# Swapping residues in an antibody Fv against an RxLR effector protein

The target was an RxLR effector protein from Pseudomonas.

Target sequence: MNEPLYTPEQVAKRNAATDKHVRRWLAELPSTEKLEFLKQLWPLNFRFTLLLVQGARLSRQESESLLVHWLRHGNHNGAQELIKRLEPVLGEKRFWRVVAQEELSPAMYDFINYHSHGRLDAERS

Starting Fv, numbered sequentially along each chain: VH: QVQLVQSGAEVKKPGASVKVSCKASGYTFTKFSIHWVRQAPGQGLEWVGWIQSGAGVTFYAQKFRGRVTMTRDTSISTAYMELSRLRSDDTAVYYCARLPFSYSDPEDAEGPWGRGTLVTVSS VL: QAVLTQPPSVSGAPGQRVTISCTGSSSNIGDGGGVHWYQQLPGTAPKLLIYENNKRQSGVPDRFSGSKSGTSASLAITGLQAEDEADYYCQSVDNSLNAYVFGGGTQLTVL

Backbone model:
């Protein structure tokens, strides 16, 4: 059984000596392992998780699956960072189509709508 | 001068409905949600639900689903809460409020509450 | 049963420090949800004191402070004054209930 070179707990703590290597290591992981690592990292440090997404060489489908996952299971305090980091990756049209289609918690709805300056309301009206 | 001004006290019989209003001023009404929170005499705060004032999207606490309806009129910056099939244990002060966000502009971090509307349900 | 648990009452003498606890769970405070604190003076609406765990609302004295650790949060009041006598509520969001949730409230008595 192969142990990962880094664990989510190690990465979440940040380490200036290793963070660049973590970015490269993550980018080279197989798709399934990459997505699971990012999902496990989010609750520990969602800001760093979303920074890593930008350099992780994700396909558009992989990025969309993470967005759907975090819209359903992520903490609403990450809403601004979700928009900031994933809208550019998916493109404006795809990002807002996905968000508008998901069943959001009250807090996630309110935070996304606030941090998008009403864009979510506009997409659903 | 951000304000939420609520309608006056109501006395109702069991089985009736009540509609409480909440007029906002001093900010862009459609930018925020209005939350409704109630407080029975001598008791704590209980979240009823919210309405997003722009699109009118609503969320209701499970306890009130099927009895509460929240609406708004953007032309007069007013939110409404209607509670039907009233029972004596619905006697409470009903507040409207904006609840805080993380990472907001400082001026948006203000969390105004209305002064409350006493609804008394008695036979 | 309040989702967030607070002591029903606390007391302190003028000038002293008191703390009010707010105990939640992994589905609310422990899920990274922000914790907010309200003061309710007798006969008035709640007033926001602390938002997002530790940020003071405009006009709130720095003797009020908030903190959060794990599934719990705390409001501290130092230099206790007679006008601090009020009910205090914590508030967060619960992602299992899809609801905004309040603590049961704490009655602070200034001796």
């Amino acid at each position: 059984m192969n142990e990962p070179l880094y664990t989510p707990e190690q990465v979440a703590k940040r380490n200036a000596a290793t963070d660049k290597h973590v970015r490269r290591w993550l980018a080279e992981l197989p798709s399934t392992e990459k997505l699971e690592f990012l999902k496990q990292l989010w609750p520990l440090n969602f800001r760093f998780t979303l920074l890593l997404v930008q350099g992780a060489r994700l396909s558009r489908q992989e990025s969309e699956s993470l967005l759907v996952h975090w819209l359903r299971h992520g903490n609403h305090n990450g809403a601004q960072e979700l928009i900031k980091r994933l809208e550019p990756v998916l493109g404006e049209k795809r990002f807002w189509r996905v968000v508008a289609q998901e069943e959001l918690s009250p807090a996630m709805y309110d935070f996304i709508n606030y941090h998008s300056h009403g864009r979510l309301d506009a997409e659903r009206s | 001068q951000v304000q939420l001004v609520q309608s006056g006290a109501e006395v109702k019989k069991p089985g009736a409905s009540v509609k409480v209003s909440c007029k906002a001023s001093g900010y862009t009404f459609t930018k925020f949600s209005i939350h409704w929170v109630r407080q029975a005499p001598g008791q704590g705060l209980e979240w009823v639900g919210w309405i997003q004032s722009g699109a009118g999207v609503t969320f209701y606490a499970q306890k009130f689903r099927g009895r509460v309806t929240m609406t708004r009129d953007t032309s007069i910056s007013t939110a409404y809460m209607e509670l039907s099939r009233l029972r004596s244990d619905d006697t409470a002060v009903y507040y409207c409020a904006r609840l805080p966000f993380s990472y907001s502009d400082p001026e948006d971090a203000e969390g105004p509450w209305g002064r409350g509307t006493l609804v008394t349900v008695s036979s | 049963q309040a989702v967030l648990t607070q002591p029903p009452s606390v007391s302190g003498a003028p000038g002293q420090r008191v703390t009010i606890s707010c105990t939640g769970s992994s589905s609310n405070i422990g899920d990274g949800g922000g914790v907010h604190w309200y003061q309710q003076l007798p006969g008035t609406a709640p007033k926001l004191l602390i938002y997002e765990n530790n940020k003071r609302q405009s006009g709130v004295p720095d003797r009020f402070s908030g903190s959060k650790s794990g599934t719990s949060a705390s409001l501290a009041i130092t230099g206790l004054q007679a006008e601090d006598e009020a009910d205090y509520y914590c508030q967060s969001v619960d992602n299992s209930l899809n609801a905004y949730v309040f603590g049961g409230g704490t009655q602070l008595t200034v001796l």

Every structure and binding outcome here was predicted by computer, and none was measured.

## Leucine in place of H:Phe59

In the starting design, the first baseline, H:Phe59 lay against Ser105, Pro106 and Tyr109 (H: and L: mark the antibody's heavy and light chains; target residues have no prefix). The leucine variant was a poorer predicted binder. It could not be placed reliably on the target, but leucine may have been too small to replace the ring.

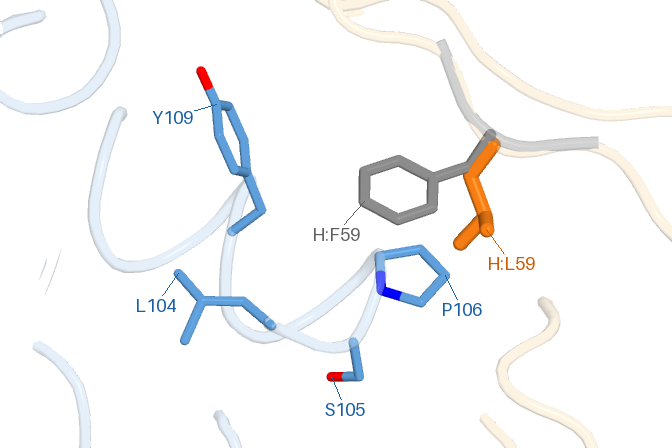
Leucine in place of H:Phe59, laid onto the earlier pose, with the old side chain gray, the new one orange, and target Ser105, Pro106 and Tyr109 blue. The close-ups each come from a single predicted structure, whose polar contacts are dashed; only those that persist from model to model count as bonds in the text.

## Leucine in place of L:Val93

L:Val93, in CDR-L3, touched His76 and Ala107. With leucine there, the design came out behind in the prediction. Its pose was uncertain, leaving no dependable contacts to explain why.

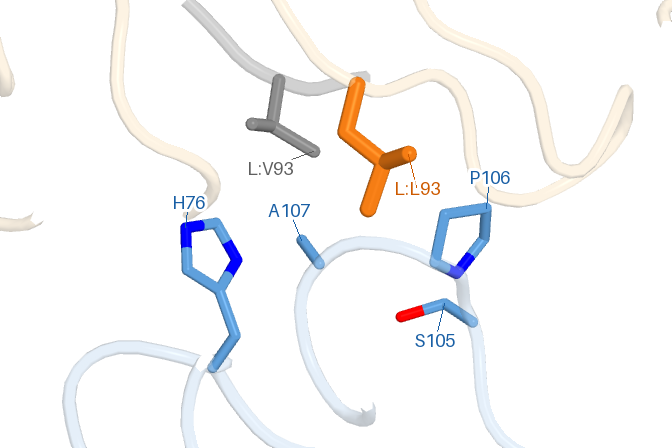
Leucine in place of L:Val93, near target His76, Pro106 and Ala107.

## Tyrosine in place of H:Ala55

H:Ala55, in CDR-H2, rested against Asp121. The predicted effect of tyrosine was negative. No trustworthy pose emerged, so crowding by the much larger side chain was only a possible cause.

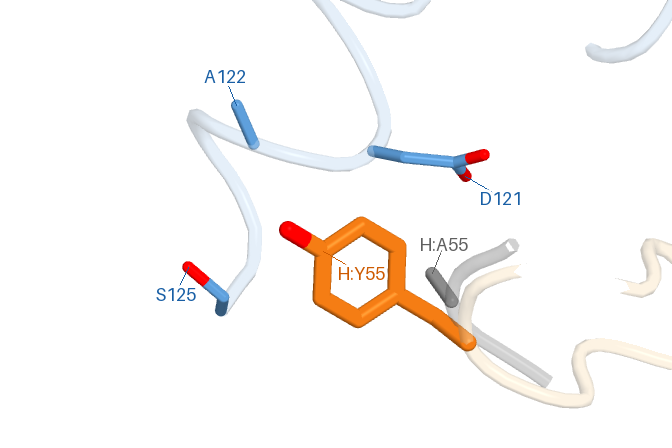
Tyrosine in place of H:Ala55, near target Asp121, Ala122 and Ser125.

## Alanine in place of H:Ser104

H:Ser104, in CDR-H3, sat against Tyr114. The alanine variant was a far better predicted binder and became the baseline. Alanine kept that contact, while the backbone of H:Ser102 lost a hydrogen bond to His115. Burying a hydroxyl without a partner is costly, so a plain methyl group may have suited the aromatic ring better, though the contacts alone did not explain so large a gain.

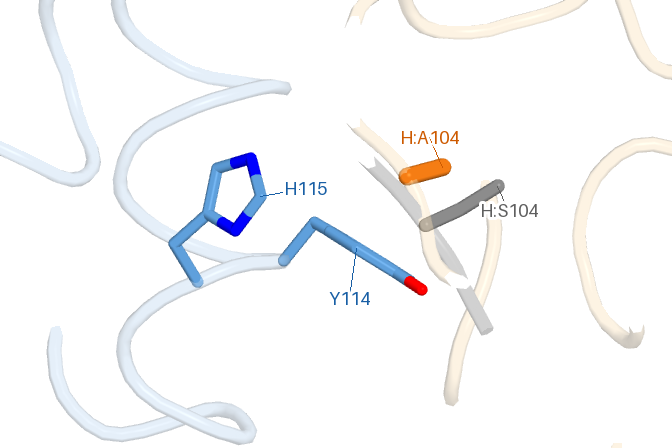
Alanine in place of H:Ser104, beside target Tyr114 and His115.

## Histidine in place of H:Ser33

H:Ser33, in CDR-H1, made a hydrogen bond to Asp110. Histidine put the variant far behind in the prediction. Its position on the target was unresolved, but an imidazole ring probably could not fit where the short hydroxyl had met the carboxylate.

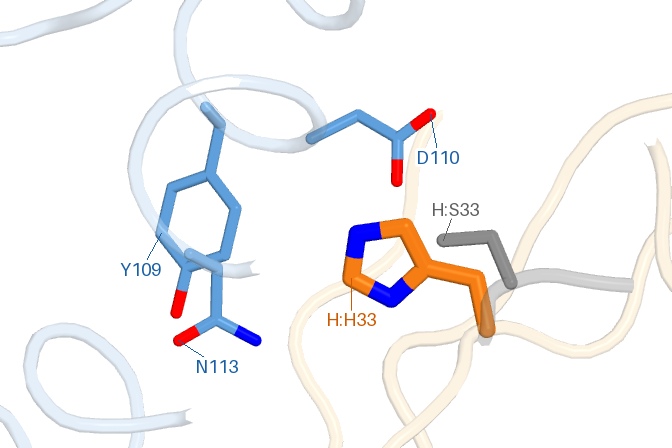
Histidine in place of H:Ser33, near target Tyr109, Asp110 and Asn113.

## Phenylalanine in place of L:Gly34

L:Gly34, in CDR-L1, only grazed Asn77. The phenylalanine swap had a positive predicted effect and joined H:Ala104 in the baseline. The new ring lay against Asn77, and H:Ser102 both gained packing against that residue and recovered its backbone hydrogen bond to His115. The ring likely filled space that glycine had left empty, perhaps steadying CDR-H3 as well.

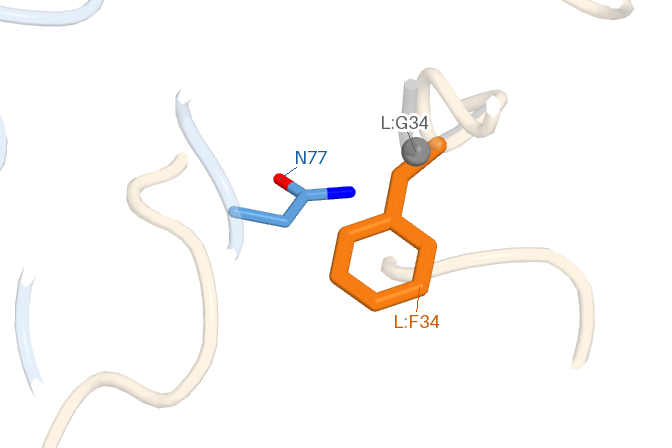
Phenylalanine in place of L:Gly34, beside target Asn77.

## Histidine in place of H:Ser33, with L:Phe34 present

On the updated baseline, H:Ser33 still bonded to Asp110. The histidine variant was a far poorer predicted binder. Histidine leaned on Tyr109 instead, and the whole pose shifted. New contacts formed with Arg124, Asn77 and Pro106, but packing was lost between H:Phe32 and Tyr114, H:Trp50 and Asp110, and H:Ala55 and Asp121. A large setback on both backgrounds suggested that this position needed a small hydrogen-bonding side chain.

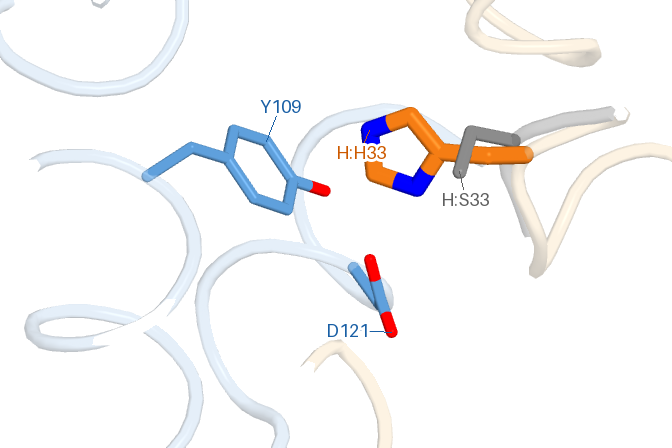
Histidine in place of H:Ser33, with the old binder laid onto the new pose, near target Tyr109 and Asp121.

## Glycine in place of H:Tyr103 and proline in place of H:Asp105

In the baseline's CDR-H3, H:Tyr103 contacted Asn77 and the backbone of H:Asp105 hydrogen-bonded to Tyr114. Together, glycine and proline came out behind in the prediction. Glycine merely brushed Gln80 and His115, proline scarcely reached Tyr114, and H:Ser102 lost its packing against Phe111. Glycine loosens a backbone, while proline restricts it and lacks an amide hydrogen, so either swap could have disturbed the loop.

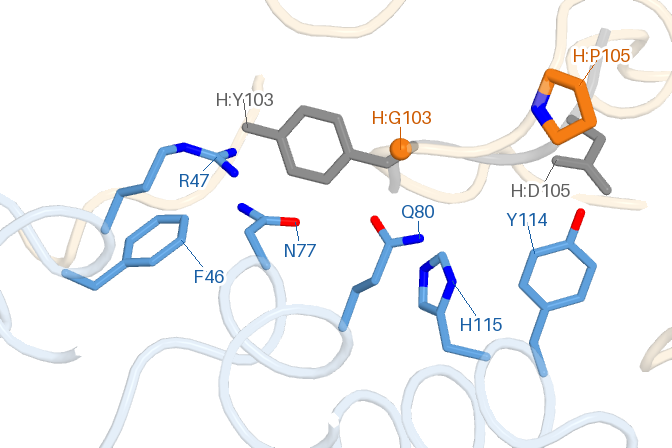
Glycine in place of H:Tyr103 and proline in place of H:Asp105, near target Asn77, Gln80, Tyr114 and His115.

## Tryptophan in place of H:Phe101

H:Phe101, in CDR-H3, nestled among Asp110, Phe111 and Tyr114. Tryptophan gave a poorer predicted binder. It kept those contacts and added hydrogen bonds to the backbone and side chain of Asp110, but H:Phe32 lost its packing against Tyr114. The larger ring may have cost more in fit than its bonds repaid.

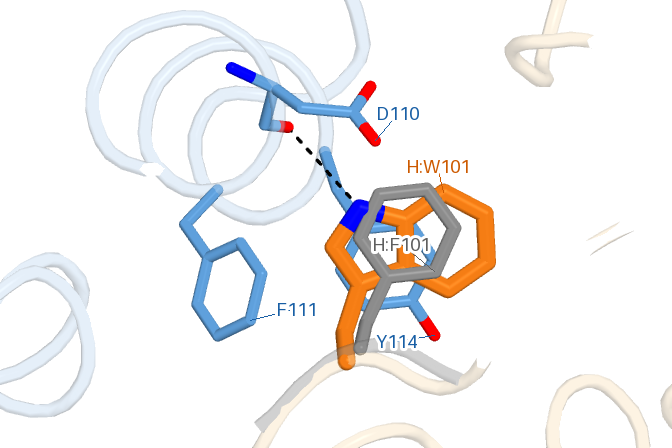
Tryptophan in place of H:Phe101, among target Asp110, Phe111 and Tyr114.

## Arginine in place of both H:Gln52 and H:Gly54

In CDR-H2, H:Gln52 touched and hydrogen-bonded to Asp121, which H:Gly54 only skimmed. The two arginines left the prediction about level and were not kept. H:Arg52 met Tyr109 and formed salt bridges with Asp110 and Asp121, while H:Arg54 lay along Asp121 and Ala122. Among other changes, H:Trp50 gained a hydrogen bond to Asp110, H:Ser102 lost its bond to Asn77, and H:Phe59 came away from Ser105 and Tyr109. Gains and losses plausibly cancelled.

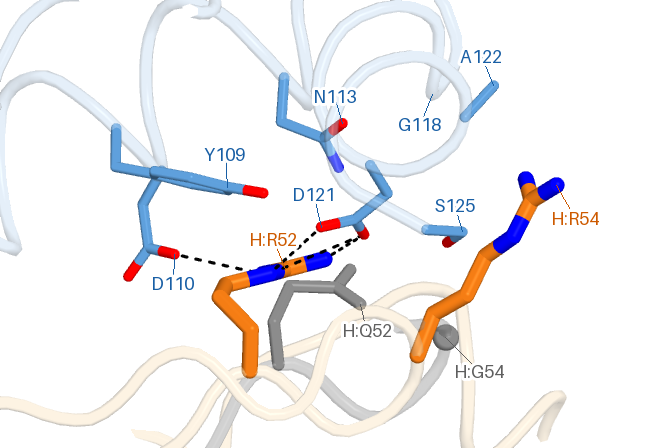
Arginine in place of both H:Gln52 and H:Gly54, near target Tyr109, Asp110, Asp121 and Ala122.

## Asparagine in place of H:Gln52

This swap shortened the side chain with which H:Gln52 bonded to Asp121. The predicted effect was neutral, and glutamine stayed. Asparagine still bonded to Asp121 and also touched Tyr109. H:Trp50 and H:Tyr103 gained contacts while H:Phe59 and H:Ser102 lost some. Either amide seemed able to serve the aspartate.

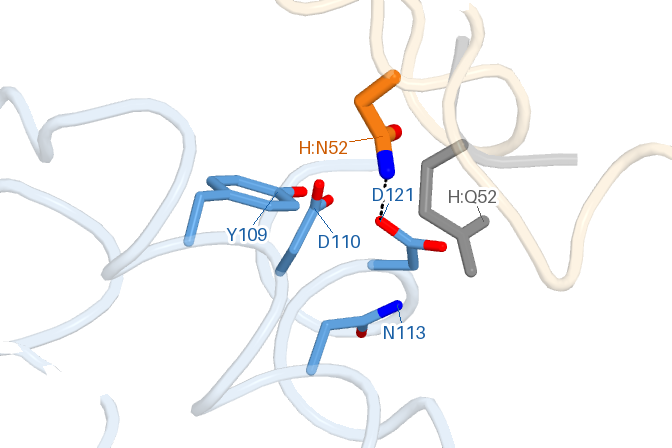
Asparagine in place of H:Gln52, near target Tyr109, Asp110 and Asp121.

## Leucine in place of H:Ala55

H:Ala55 still rested against Asp121. With leucine, the variant fell behind in the prediction. The longer side chain kept Asp121 and reached Arg124 and Ser125, but H:Phe59 lost its hold on Ser105 and Tyr109. Taken with the tyrosine result, this suggested that bulk fitted poorly against this polar patch.

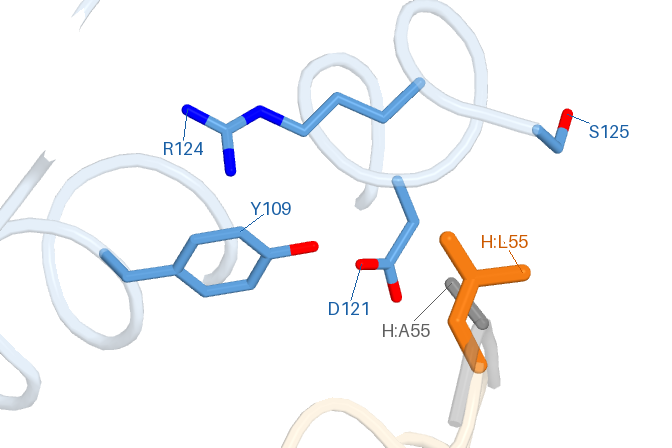
Leucine in place of H:Ala55, near target Asp121, Arg124 and Ser125.

## Histidine in place of H:Ser102

H:Ser102 touched Asn77 and Phe111, hydrogen-bonding to Asn77 through its hydroxyl and to His115 through its backbone. The predicted effect of histidine was strongly negative. The Phe111 and His115 contacts survived, but both this residue and H:Tyr103 lost Asn77. New hydrogen bonds elsewhere, to Asp110 and Tyr114, apparently could not make up for serine's close fit to Asn77.

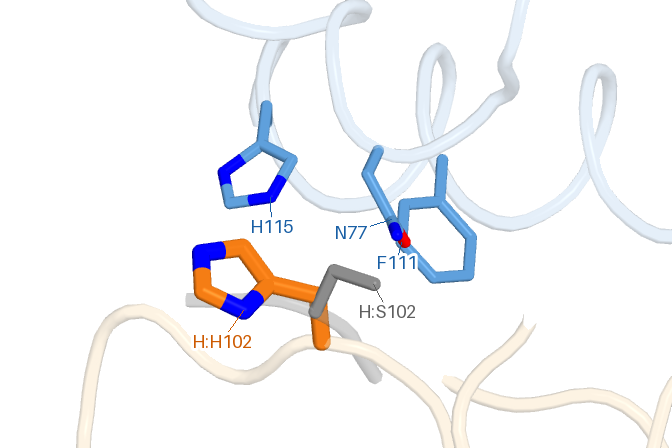
Histidine in place of H:Ser102, near target Asn77, Phe111 and His115.

## Isoleucine in place of both H:Phe101 and L:Val93

H:Phe101 contacted Asp110, Phe111 and Tyr114, while L:Val93 contacted His76 and Ala107. The variant with two isoleucines came out ahead in the prediction and became the baseline. H:Ile101 kept Phe111 and Tyr114 but released Asp110. L:Ile93 added Phe111 to valine's contacts, and L:Asn95 gained a hydrogen bond to His76.

The pair may have fitted around Phe111 more snugly. Isoleucine also shares valine's branching near the backbone, which the earlier leucine lacked. Neither swap was tried alone, so neither could be given the credit.

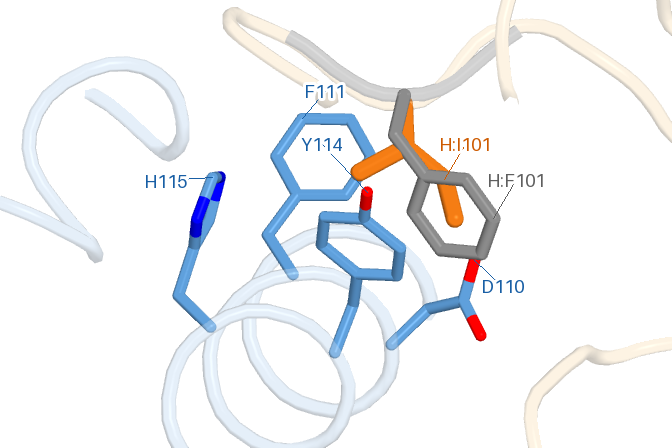
Isoleucine in place of H:Phe101, among target Asp110, Phe111, Tyr114 and His115.

## Arginine in place of H:Gln52

H:Gln52, still bonded to Asp121, was now swapped for arginine on its own. Predicted binding hardly moved, and the baseline stood. Arginine again formed salt bridges with Asp110 and Asp121 and touched Tyr109, which H:Phe59 lost. The cost of stripping water from charged groups may have offset their attraction.

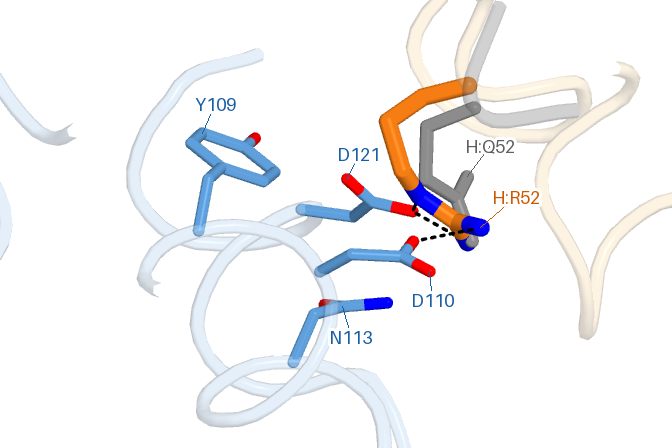
Arginine in place of H:Gln52, near target Tyr109, Asp110 and Asp121.

## Glutamate in place of H:Gly54

H:Gly54 made only glancing contact with Asp121. The glutamate variant roughly tied with the baseline in the prediction and was not carried forward. Glutamate was similarly peripheral, and elsewhere H:Trp47 gained contact with Pro106. The added charge probably stayed in solvent, where it would repel Asp121 little.

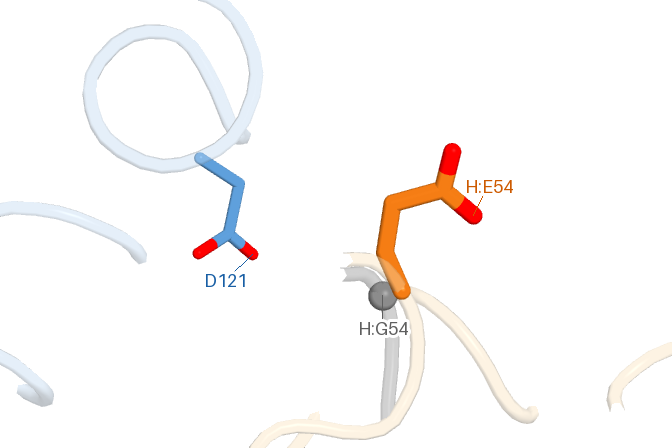
Glutamate in place of H:Gly54, near target Asp121.

## The resulting design

The best design carried alanine in place of H:Ser104, phenylalanine in place of L:Gly34, and isoleucine in place of both H:Phe101 and L:Val93. It was a far better predicted binder than the starting Fv, with a confidently modelled interface.

Final Fv: VH: QVQLVQSGAEVKKPGASVKVSCKASGYTFTKFSIHWVRQAPGQGLEWVGWIQSGAGVTFYAQKFRGRVTMTRDTSISTAYMELSRLRSDDTAVYYCARLPISYADPEDAEGPWGRGTLVTVSS VL: QAVLTQPPSVSGAPGQRVTISCTGSSSNIGDGGFVHWYQQLPGTAPKLLIYENNKRQSGVPDRFSGSKSGTSASLAITGLQAEDEADYYCQSIDNSLNAYVFGGGTQLTVL

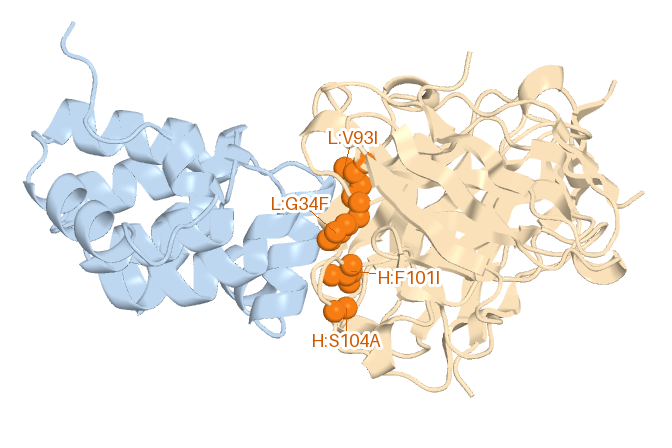
The whole final complex, with the target pale blue, the binder pale orange, and side chains that differ from the start as orange spheres.

## What the predictions favored against this target

The predictions favored compact nonpolar side chains around the target's Phe111 and Tyr114: H:Ala104, and H:Ile101 paired with L:Ile93. They also favored aromatic rings at L:Phe34, against Asn77, and at H:Phe59, across Ser105, Pro106 and Tyr109. The small hydroxyl side chains of H:Ser33 and H:Ser102 appeared to anchor the antibody to Asp110 and Asn77, and histidine at either brought the largest predicted losses.

Near Asp121, glutamine, asparagine and arginine served about equally at H:52, and H:54 tolerated charge without evident benefit. The predictions disfavored bulk at H:55, tryptophan at H:101, leucine at H:59 or L:93, and the glycine and proline pair in CDR-H3. Extra hydrogen bonds or salt bridges brought no predicted gain where existing packing was lost along the way.